Designing a minibinder against a pyridoxamine 5'-phosphate oxidase domain protein

The target is a pyridoxamine 5'-phosphate oxidase N-terminal domain-containing protein from Bacteroidales. Its site combines small hydrophobic residues on strands, a cluster of aromatic rings, and charged residues of both signs.

Target sequence: MIRKGGTLLDACEVITVASVDGKGYPRPVPVVKLAAEGCGQIWFATGAGSRKTAQFRANPKAGVSFFAGQDSVVLTGFIEEVPDPARRAFWQDWMLEHFPLGADDPEYCLLKFTAQCGTFWIGGEFVTYDL

Starting binder, 86 residues: SRRRRSRIVRRLYRALRKIKRRFDRGEISGDDVKRFAFRFGLLFGDHNDDDIRIAFEIYRRLLRVPSSDRRRIRRILRKYLRILAQ

Predicted starting complex, target first:
């Protein structure tokens, strides 16, 4: 099931990431995925000044969900900012359209989600794992 | 005359200028322009900045036009570059 979750994630360009706001509410927002290792580690770019970035700096607890058709995965875990030089390895050429200073653009923030628990509903099977 | 703008508006203006230049040169398609606007929303839409609303308006306007209609897409880009420059 975990491998099938990673295959589903590979088909998703956009995923939902949830942060915890200052009042403790979950705040889910869509993000563009840059990379993943299975469904255990997921990387995405965002603006350094975004609400989610500020919220993850205050509270790294996070949720992720993604789906295609009738298949879905829900993950809980934590977010960390990826520092240089590792951050630069995830740079993609299309990002120059949005980050004109390239990988040195101060708004280019790379976040890494690490899953701790996942619920998988794929091919009619429904399972929850600790990861 | 132009007054001081938010970081998001300045970023959008700079990016949209580059996209229009490439579009006018035939280097990118109408689908590429739409993808740019969509991804801008994904990257910067989650900001505590009311000026981001104009980025979503640009995307909405682009969605109403066929990707093959280069004249109307160019017109939208020119209009919003003028607005963002003010």
């Amino acid at each position: 099931m975990i491998r099938k979750g990673g295959t589903l994630l590979d088909a998703c360009e956009v995923i939902t990431v949830a942060s915890v706001d200052g009042k403790g509410y979950p705040r889910p927002v869509p993000v563009v995925k840059l990379a993943a290792e299975g469904c255990g580690q997921i990387w995405f770019a965002t603006g350094a000044g975004s609400r989610k970035t500020a919220q993850f700096r205050a509270n790294p607890k996070a949720g992720v969900s993604f789906f295609a058709g009738q298949d879905s995965v829900v993950l809980t875990g934590f977010i960390e900012e990826v520092p240089d030089p590792a951050r630069r390895a995830f740079w993609q050429d299309w990002m120059l359209e949005h980050f004109p200073l390239g990988a040195d653009d101060p708004e280019y923030c790379l976040l890494k989600f690490t899953a701790q628990c996942g619920t998988f509903w794929i091919g009619g099977e429904f399972v929850t794992y600790d990861l | 005359s132009r007054r001081r703008r938010s970081r998001i508006v300045r970023r959008l203006y700079r990016a949209l200028r580059k996209i229009k230049r490439r579009f006018d040169r035939g280097e990118i398609s109408g689908d590429d322009v739409k993808r740019f606007a969509f991804r801008f929303g994904l990257l910067f839409g989650d900001h505590n900045d009311d000026d981001i609303r104009i980025a979503f308006e640009i995307y909405r306007r682009l969605l109403r036009v066929p990707s093959s209609d280069r004249r109307r897409i160019r017109r939208i880009l020119r209009k919003y570059l003028r607005i963002l420059a003010q």

All structures and effects on binding here are computed, so they are presumably sensible guesses rather than measurements.

At the start, binder helix 2 lies against target V32, W94, H98 and F99. The loop after it meets target R27 and G47 through K52, while helix 1 reaches target E97, P100 and D105. Every edit is to the binder, and each variant is built on and compared with the best design so far.

1. What do I19E and R39L do together? Result: Predicted binding is weaker. In helix 2, leucine touches target V32 and W94 but cannot keep arginine's salt bridge to target E13. In helix 1, glutamate replaces a nonpolar contact with a negative charge beside target E97. Either the lost attraction or the new repulsion could be responsible.

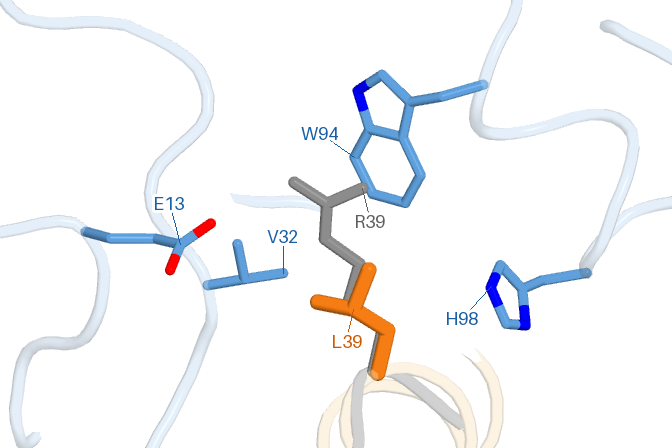
R39L near target E13, V32 and W94, with the old side chain gray, the new one orange and target residues blue. Here and below, any dashes link polar atoms that lie close in one sampled model; some don't hold up in repeat predictions, and the text doesn't count them.

2. How does the pair R39W and H47Y fare? Result: It is predicted to impair binding greatly. The loop tyrosine adds hydrogen bonds with target G49, R51 and E107, while tryptophan trades the bridge to target E13 for contact with V32. Lost charge or extra bulk may outweigh the new bonds, though neither edit is isolated.

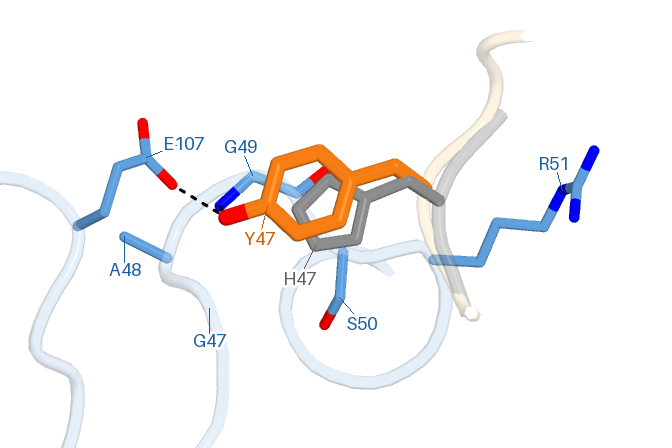
H47Y beside target G49, S50, R51 and E107.

3. What follows from R14L and F44Y? Result: The pair is computed to be unfavorable. Leucine in helix 1 loses arginine's contact with target P100. In helix 2, tyrosine hydrogen-bonds to the target H98 backbone but gives up phenylalanine's fit against G47, H98 and F99, perhaps a poor exchange.

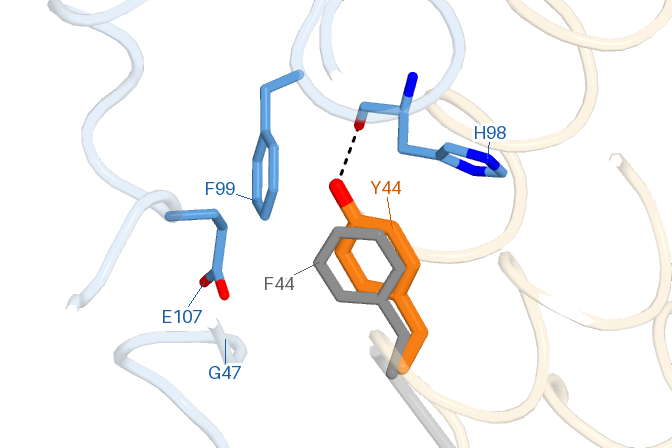
F44Y among target G47, H98, F99 and E107.

4. What happens with H47R and N48D in the loop? Result: Predicted binding is stronger, and both edits are carried forward. Arginine leaves histidine's contacts with target G47, G49 and S50 for a salt bridge to E107 and a backbone hydrogen bond to R51. Aspartate pairs with target R51, which asparagine only grazed, and binder D46 also bridges to it. Matching charges probably explain the gain.

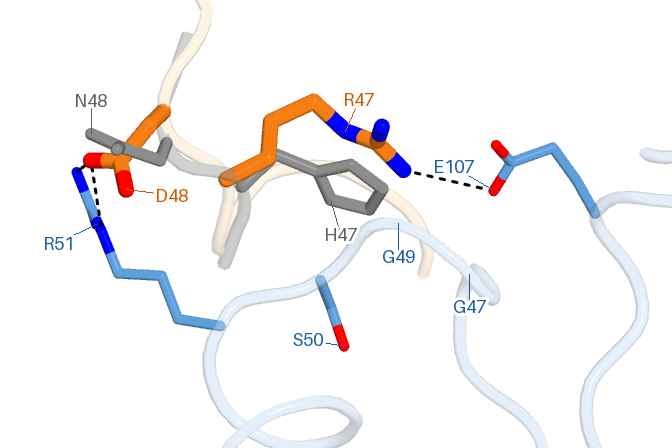
H47R and N48D with target G49, S50, R51 and E107.

5. How do I19T and R47S affect the design? Result: They are predicted to impair binding. Threonine loses isoleucine's contact with target E97. Serine retains the backbone bond to target R51 but, short and neutral, cannot form the salt bridge to E107. Binder D46 also loses its bridge to target R51, so poorer charge pairing is a plausible cause.

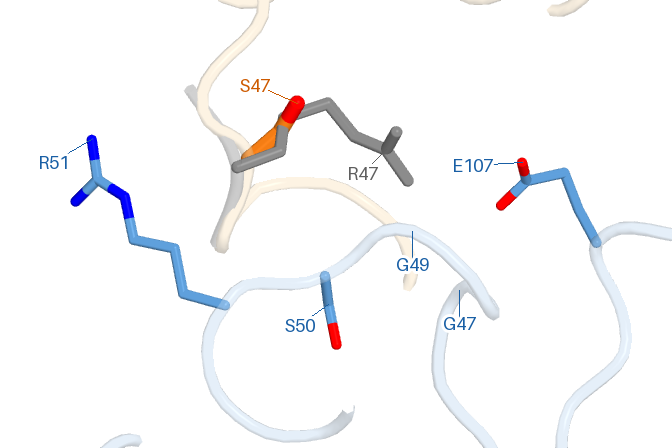
R47S near target R51 and E107.

6. What comes of F36Y, R39Y and L43N in helix 2? Result: Predicted binding is much weaker. Binder L43 nestles among target V32, A45, W94, H98 and F99; asparagine keeps only F99 of that packing, though it bonds to the H98 backbone. Binder Y39 reduces the target E13 salt bridge to a hydrogen bond, and Y36 loses target H98. Placing a polar amide in a hydrophobic pocket likely contributes.

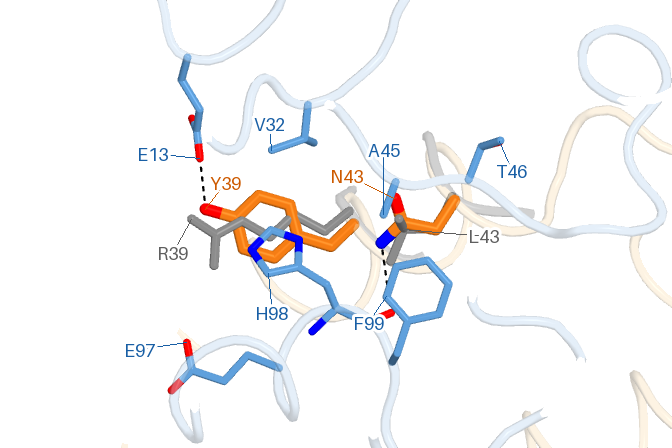
L43N and R39Y with target E13, V32, A45, H98 and F99.

7. What is the effect of I19V, F44H and R61E? Result: The set is computed to be highly unfavorable. Histidine still touches target F99 and bonds to the H98 backbone, but loses the rest of phenylalanine's packing. Binder R11 loses its own bond to that backbone, suggesting competition. Valine scarcely reaches target E97, and position 61 in helix 3 stays off the interface.

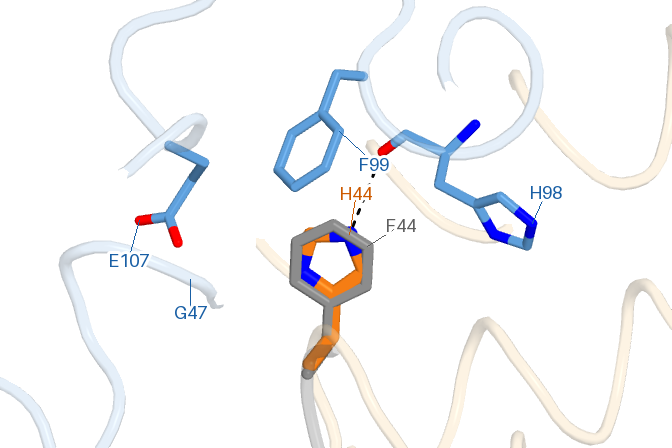
F44H beside target G47, H98 and F99.

8. How does F36Y combine with L43V? Result: Predicted binding is far weaker. The binder cannot be placed reliably, so its new contacts are unknown. Valine is shorter than leucine and may underfill the pocket by target W94 and F99, but F36Y, beside target E97 and H98, could share the blame.

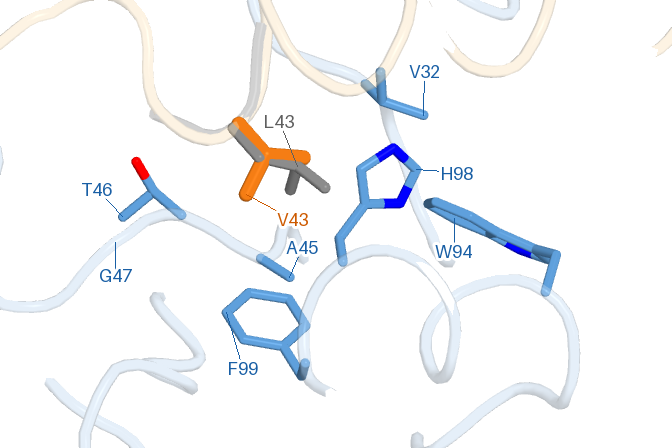
L43V with target V32, A45, W94 and F99.

9. What do F40S and F44Y do in helix 2? Result: They are predicted to impair binding severely. Serine replaces a ring resting on target H98 with a hydrogen bond. Tyrosine keeps most of phenylalanine's contacts and bonds to the target H98 backbone, while binder R11 loses its bond there. Polar contacts seem a poor substitute for the original arrangement.

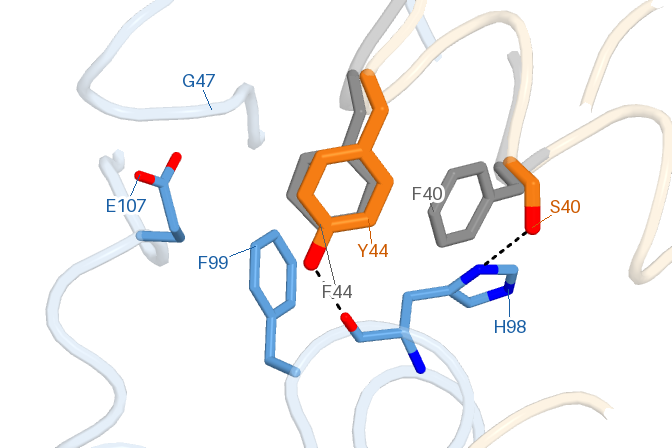
F44Y and F40S around target H98, F99 and E107.

10. What about R22N with F40S? Result: Predicted binding is weaker. In helix 1, asparagine drops the salt bridge to target E97, and binder I19 loses touch with that residue too. Serine hardly reaches target H98, which phenylalanine covered. The cost of these losses cannot be separated here.

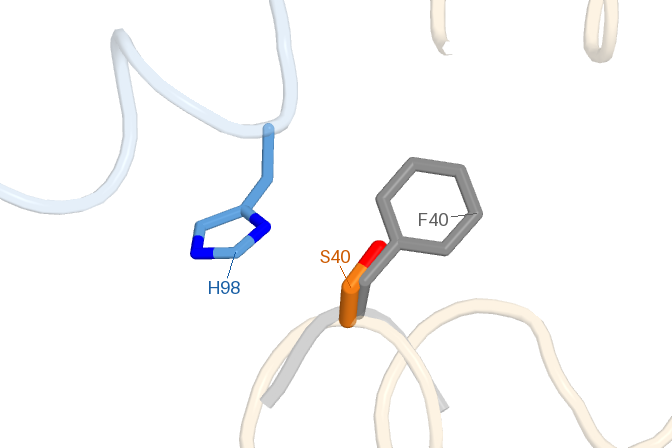
F40S next to target H98.

11. How do I19Q, L43I and L63S fare? Result: Predicted binding is about the same, and the edits are not kept. Isoleucine trades target V32 and A45 for T46 while holding W94, H98, F99 and the backbone bond to G47, so the pocket appears to accept a hydrophobe of leucine's size. Glutamine only brushes target E97, suggesting that isoleucine's contact there matters little. Position 63 in helix 3 makes no lasting contact.

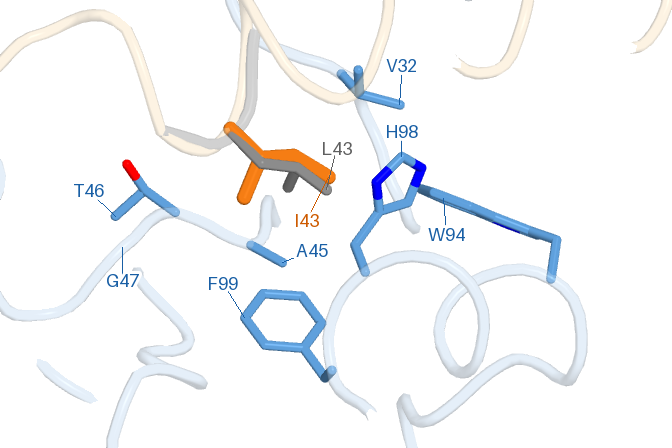
L43I among target T46, G47, W94, H98 and F99.

12. What happens with R11E and D46S? Result: The pair is computed to be strongly unfavorable, and no dependable bound structure emerges. Beforehand, R11 in helix 1 pairs with target D105, and D46 in the binder's loop pairs with target R27, R51 and K52. Reversing one charge and removing the other presumably spoils the match with these acidic and basic patches.

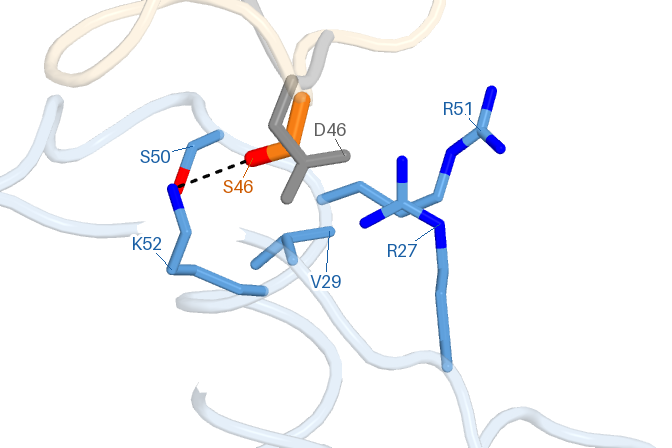
D46S near target R27, R51 and K52.

13. What follows from R11K, F44H and D46R? Result: Predicted binding is much weaker, with a placement too uncertain to show new contacts. Arginine at 46 would bring positive charge to target R27, R51 and K52, making repulsion likely. Lysine keeps the charge at 11 but changes its bonding geometry, and histidine makes 44 more polar, so either may add to the cost.

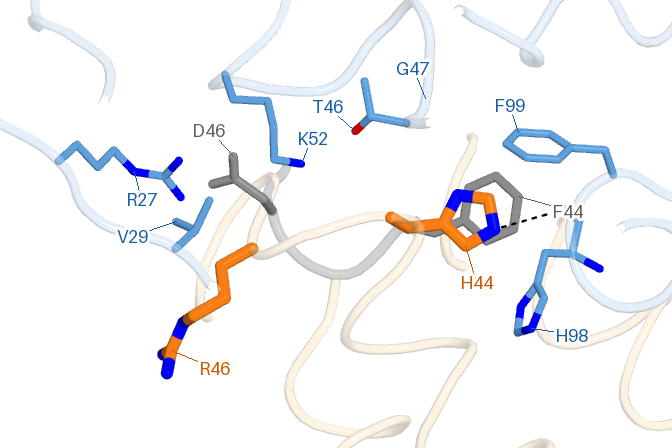
F44H and D46R with target R27, K52, H98 and F99.

14. How do R2L, R22K and D50P affect the design? Result: They are predicted to improve binding, and all three are carried forward. The contacts do not explain this: lysine loses arginine's salt bridge to target E97, and positions 2 and 50 make no stable contact before or after. Proline at the start of helix 3 might steady the neighboring loop, but that is conjecture.

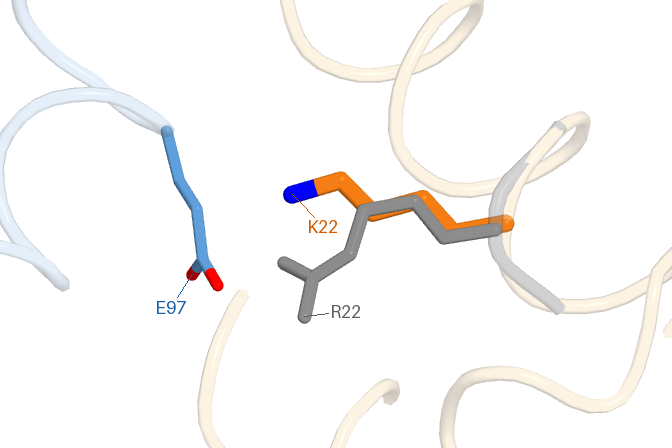
R22K beside target E97.

15. What do R4G and R7P do? Result: Predicted binding is essentially unchanged, and neither edit is kept. Position 4 in the N-terminal tail and position 7 in helix 1 have no persistent target contact in either form, which may be why helix-disfavoring residues are tolerated.

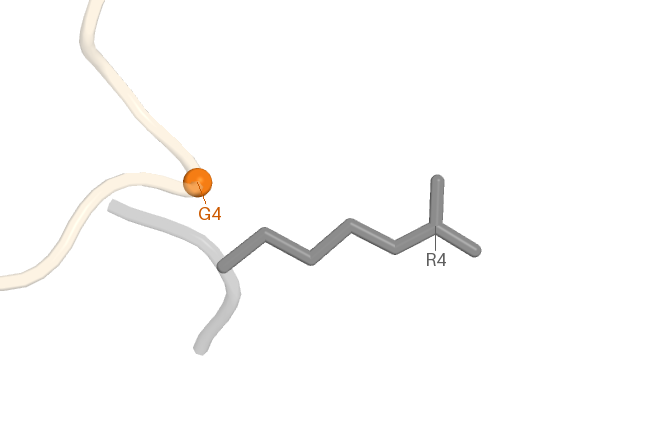
R4G, with the old binder overlaid on the new pose and no target residue close enough to draw.

16. What comes of R35Q, F56P and I73V? Result: The set is computed to be unfavorable. Glutamine in helix 2 newly skims target E13, while positions 56 and 73 remain off the interface, so the contacts offer little explanation. Proline within helix 3, or a smaller side chain in helix 4, may destabilize the binder's fold.

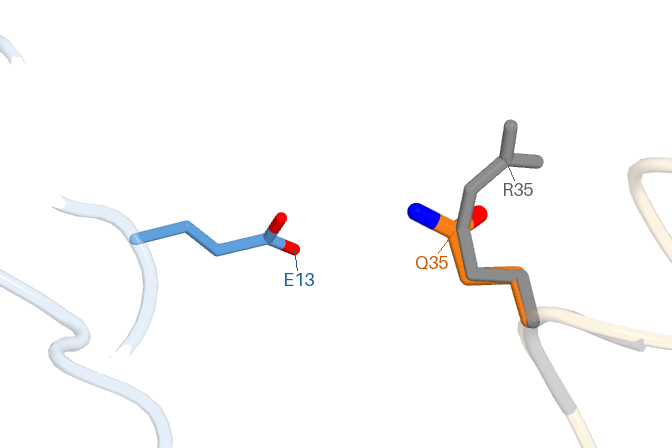
R35Q near target E13.

17. How does the pair G41A and R61E fare? Result: It is computed to be neutral and is not retained. Neither position engages the target before or after. Although position 41 lies between contacting residues of helix 2, there seems to be room for an added methyl group.

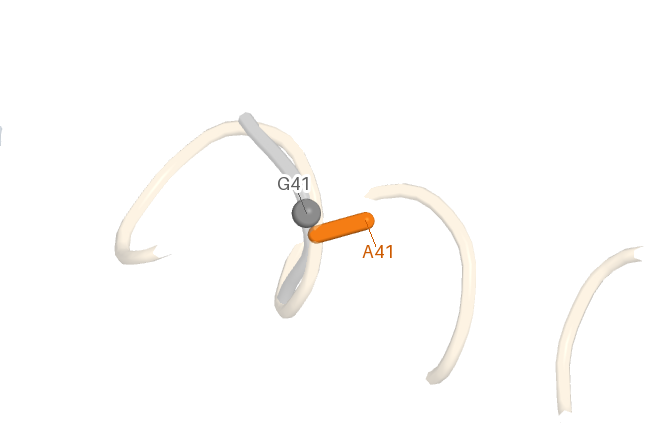
G41A, with no target residue near enough to show.

18. What is the effect of R3E and R4G in the tail? Result: Predicted binding holds about level, so the best design so far stands. Neither the old nor the new residues hold on to the target. Binder L42 and L43 pick up contacts with target V14 and V32, respectively, without evident benefit.

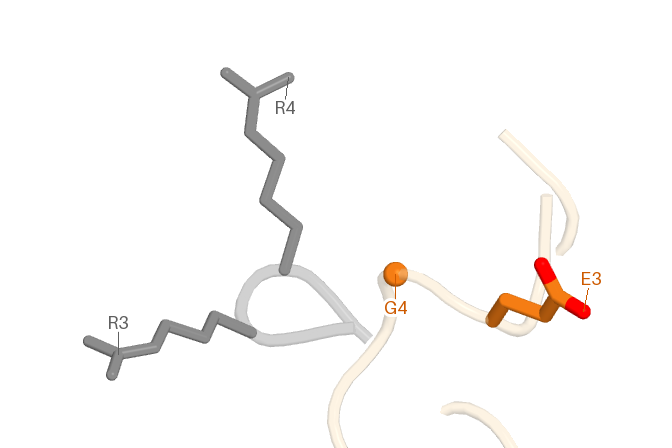
R3E and R4G, with the old binder superposed on the new pose and no target residue in range.

19. What happens with L43I and R47E? Result: They are predicted to impair binding greatly. Isoleucine keeps leucine's contacts with the target's aromatic rings, but glutamate replaces the salt bridge to target E107 with a like charge nearby. Since L43I is tolerated in variant 11, the charge reversal is the likelier cause.

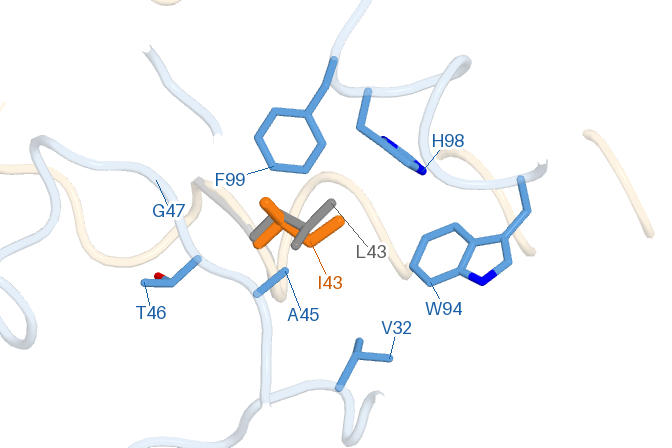
L43I against target T46, W94, H98 and F99.

The best design overall is variant 14, which carries R2L, R22K, H47R, N48D and D50P. Its predicted binding is much stronger than that of the starting design, and its interface is modelled with confidence.

Final sequence: SLRRRSRIVRRLYRALRKIKRKFDRGEISGDDVKRFAFRFGLLFGDRDDPDIRIAFEIYRRLLRVPSSDRRRIRRILRKYLRILAQ

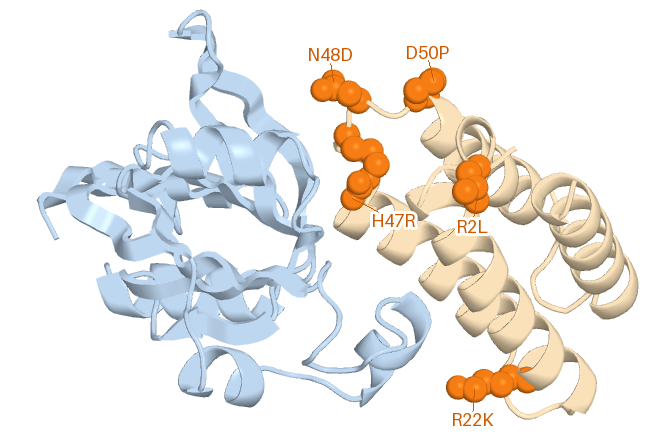
The final complex, with the target pale blue, the binder pale orange and side chains that differ from the start as orange spheres.

The predictions favor a hydrophobic center flanked by matched charges. At binder position 43, they favor leucine, with isoleucine apparently tolerated, set against target W94, H98 and F99 and backbone-bonded to G47. They favor keeping binder F36, F40 and F44 around target H98. Binder F38 and L42 cover the target's strands, though no variant tests them.

Around that center, the favored pairings are binder R11 with target D105, binder R39 with target E13, and binder R47 with target E107. The target's basic patch of R27, R51 and K52 is best met by aspartates at binder positions 46 and 48. The binder's tail and its helix 1 contacts with target E97 appear less important.

The predictions disfavor small or polar replacements in the hydrophobic center, even when they add hydrogen bonds, as well as removing or reversing the flanking charges and, possibly, proline in the middle of helix 3. Because every variant combines edits, these preferences for single positions remain inferences.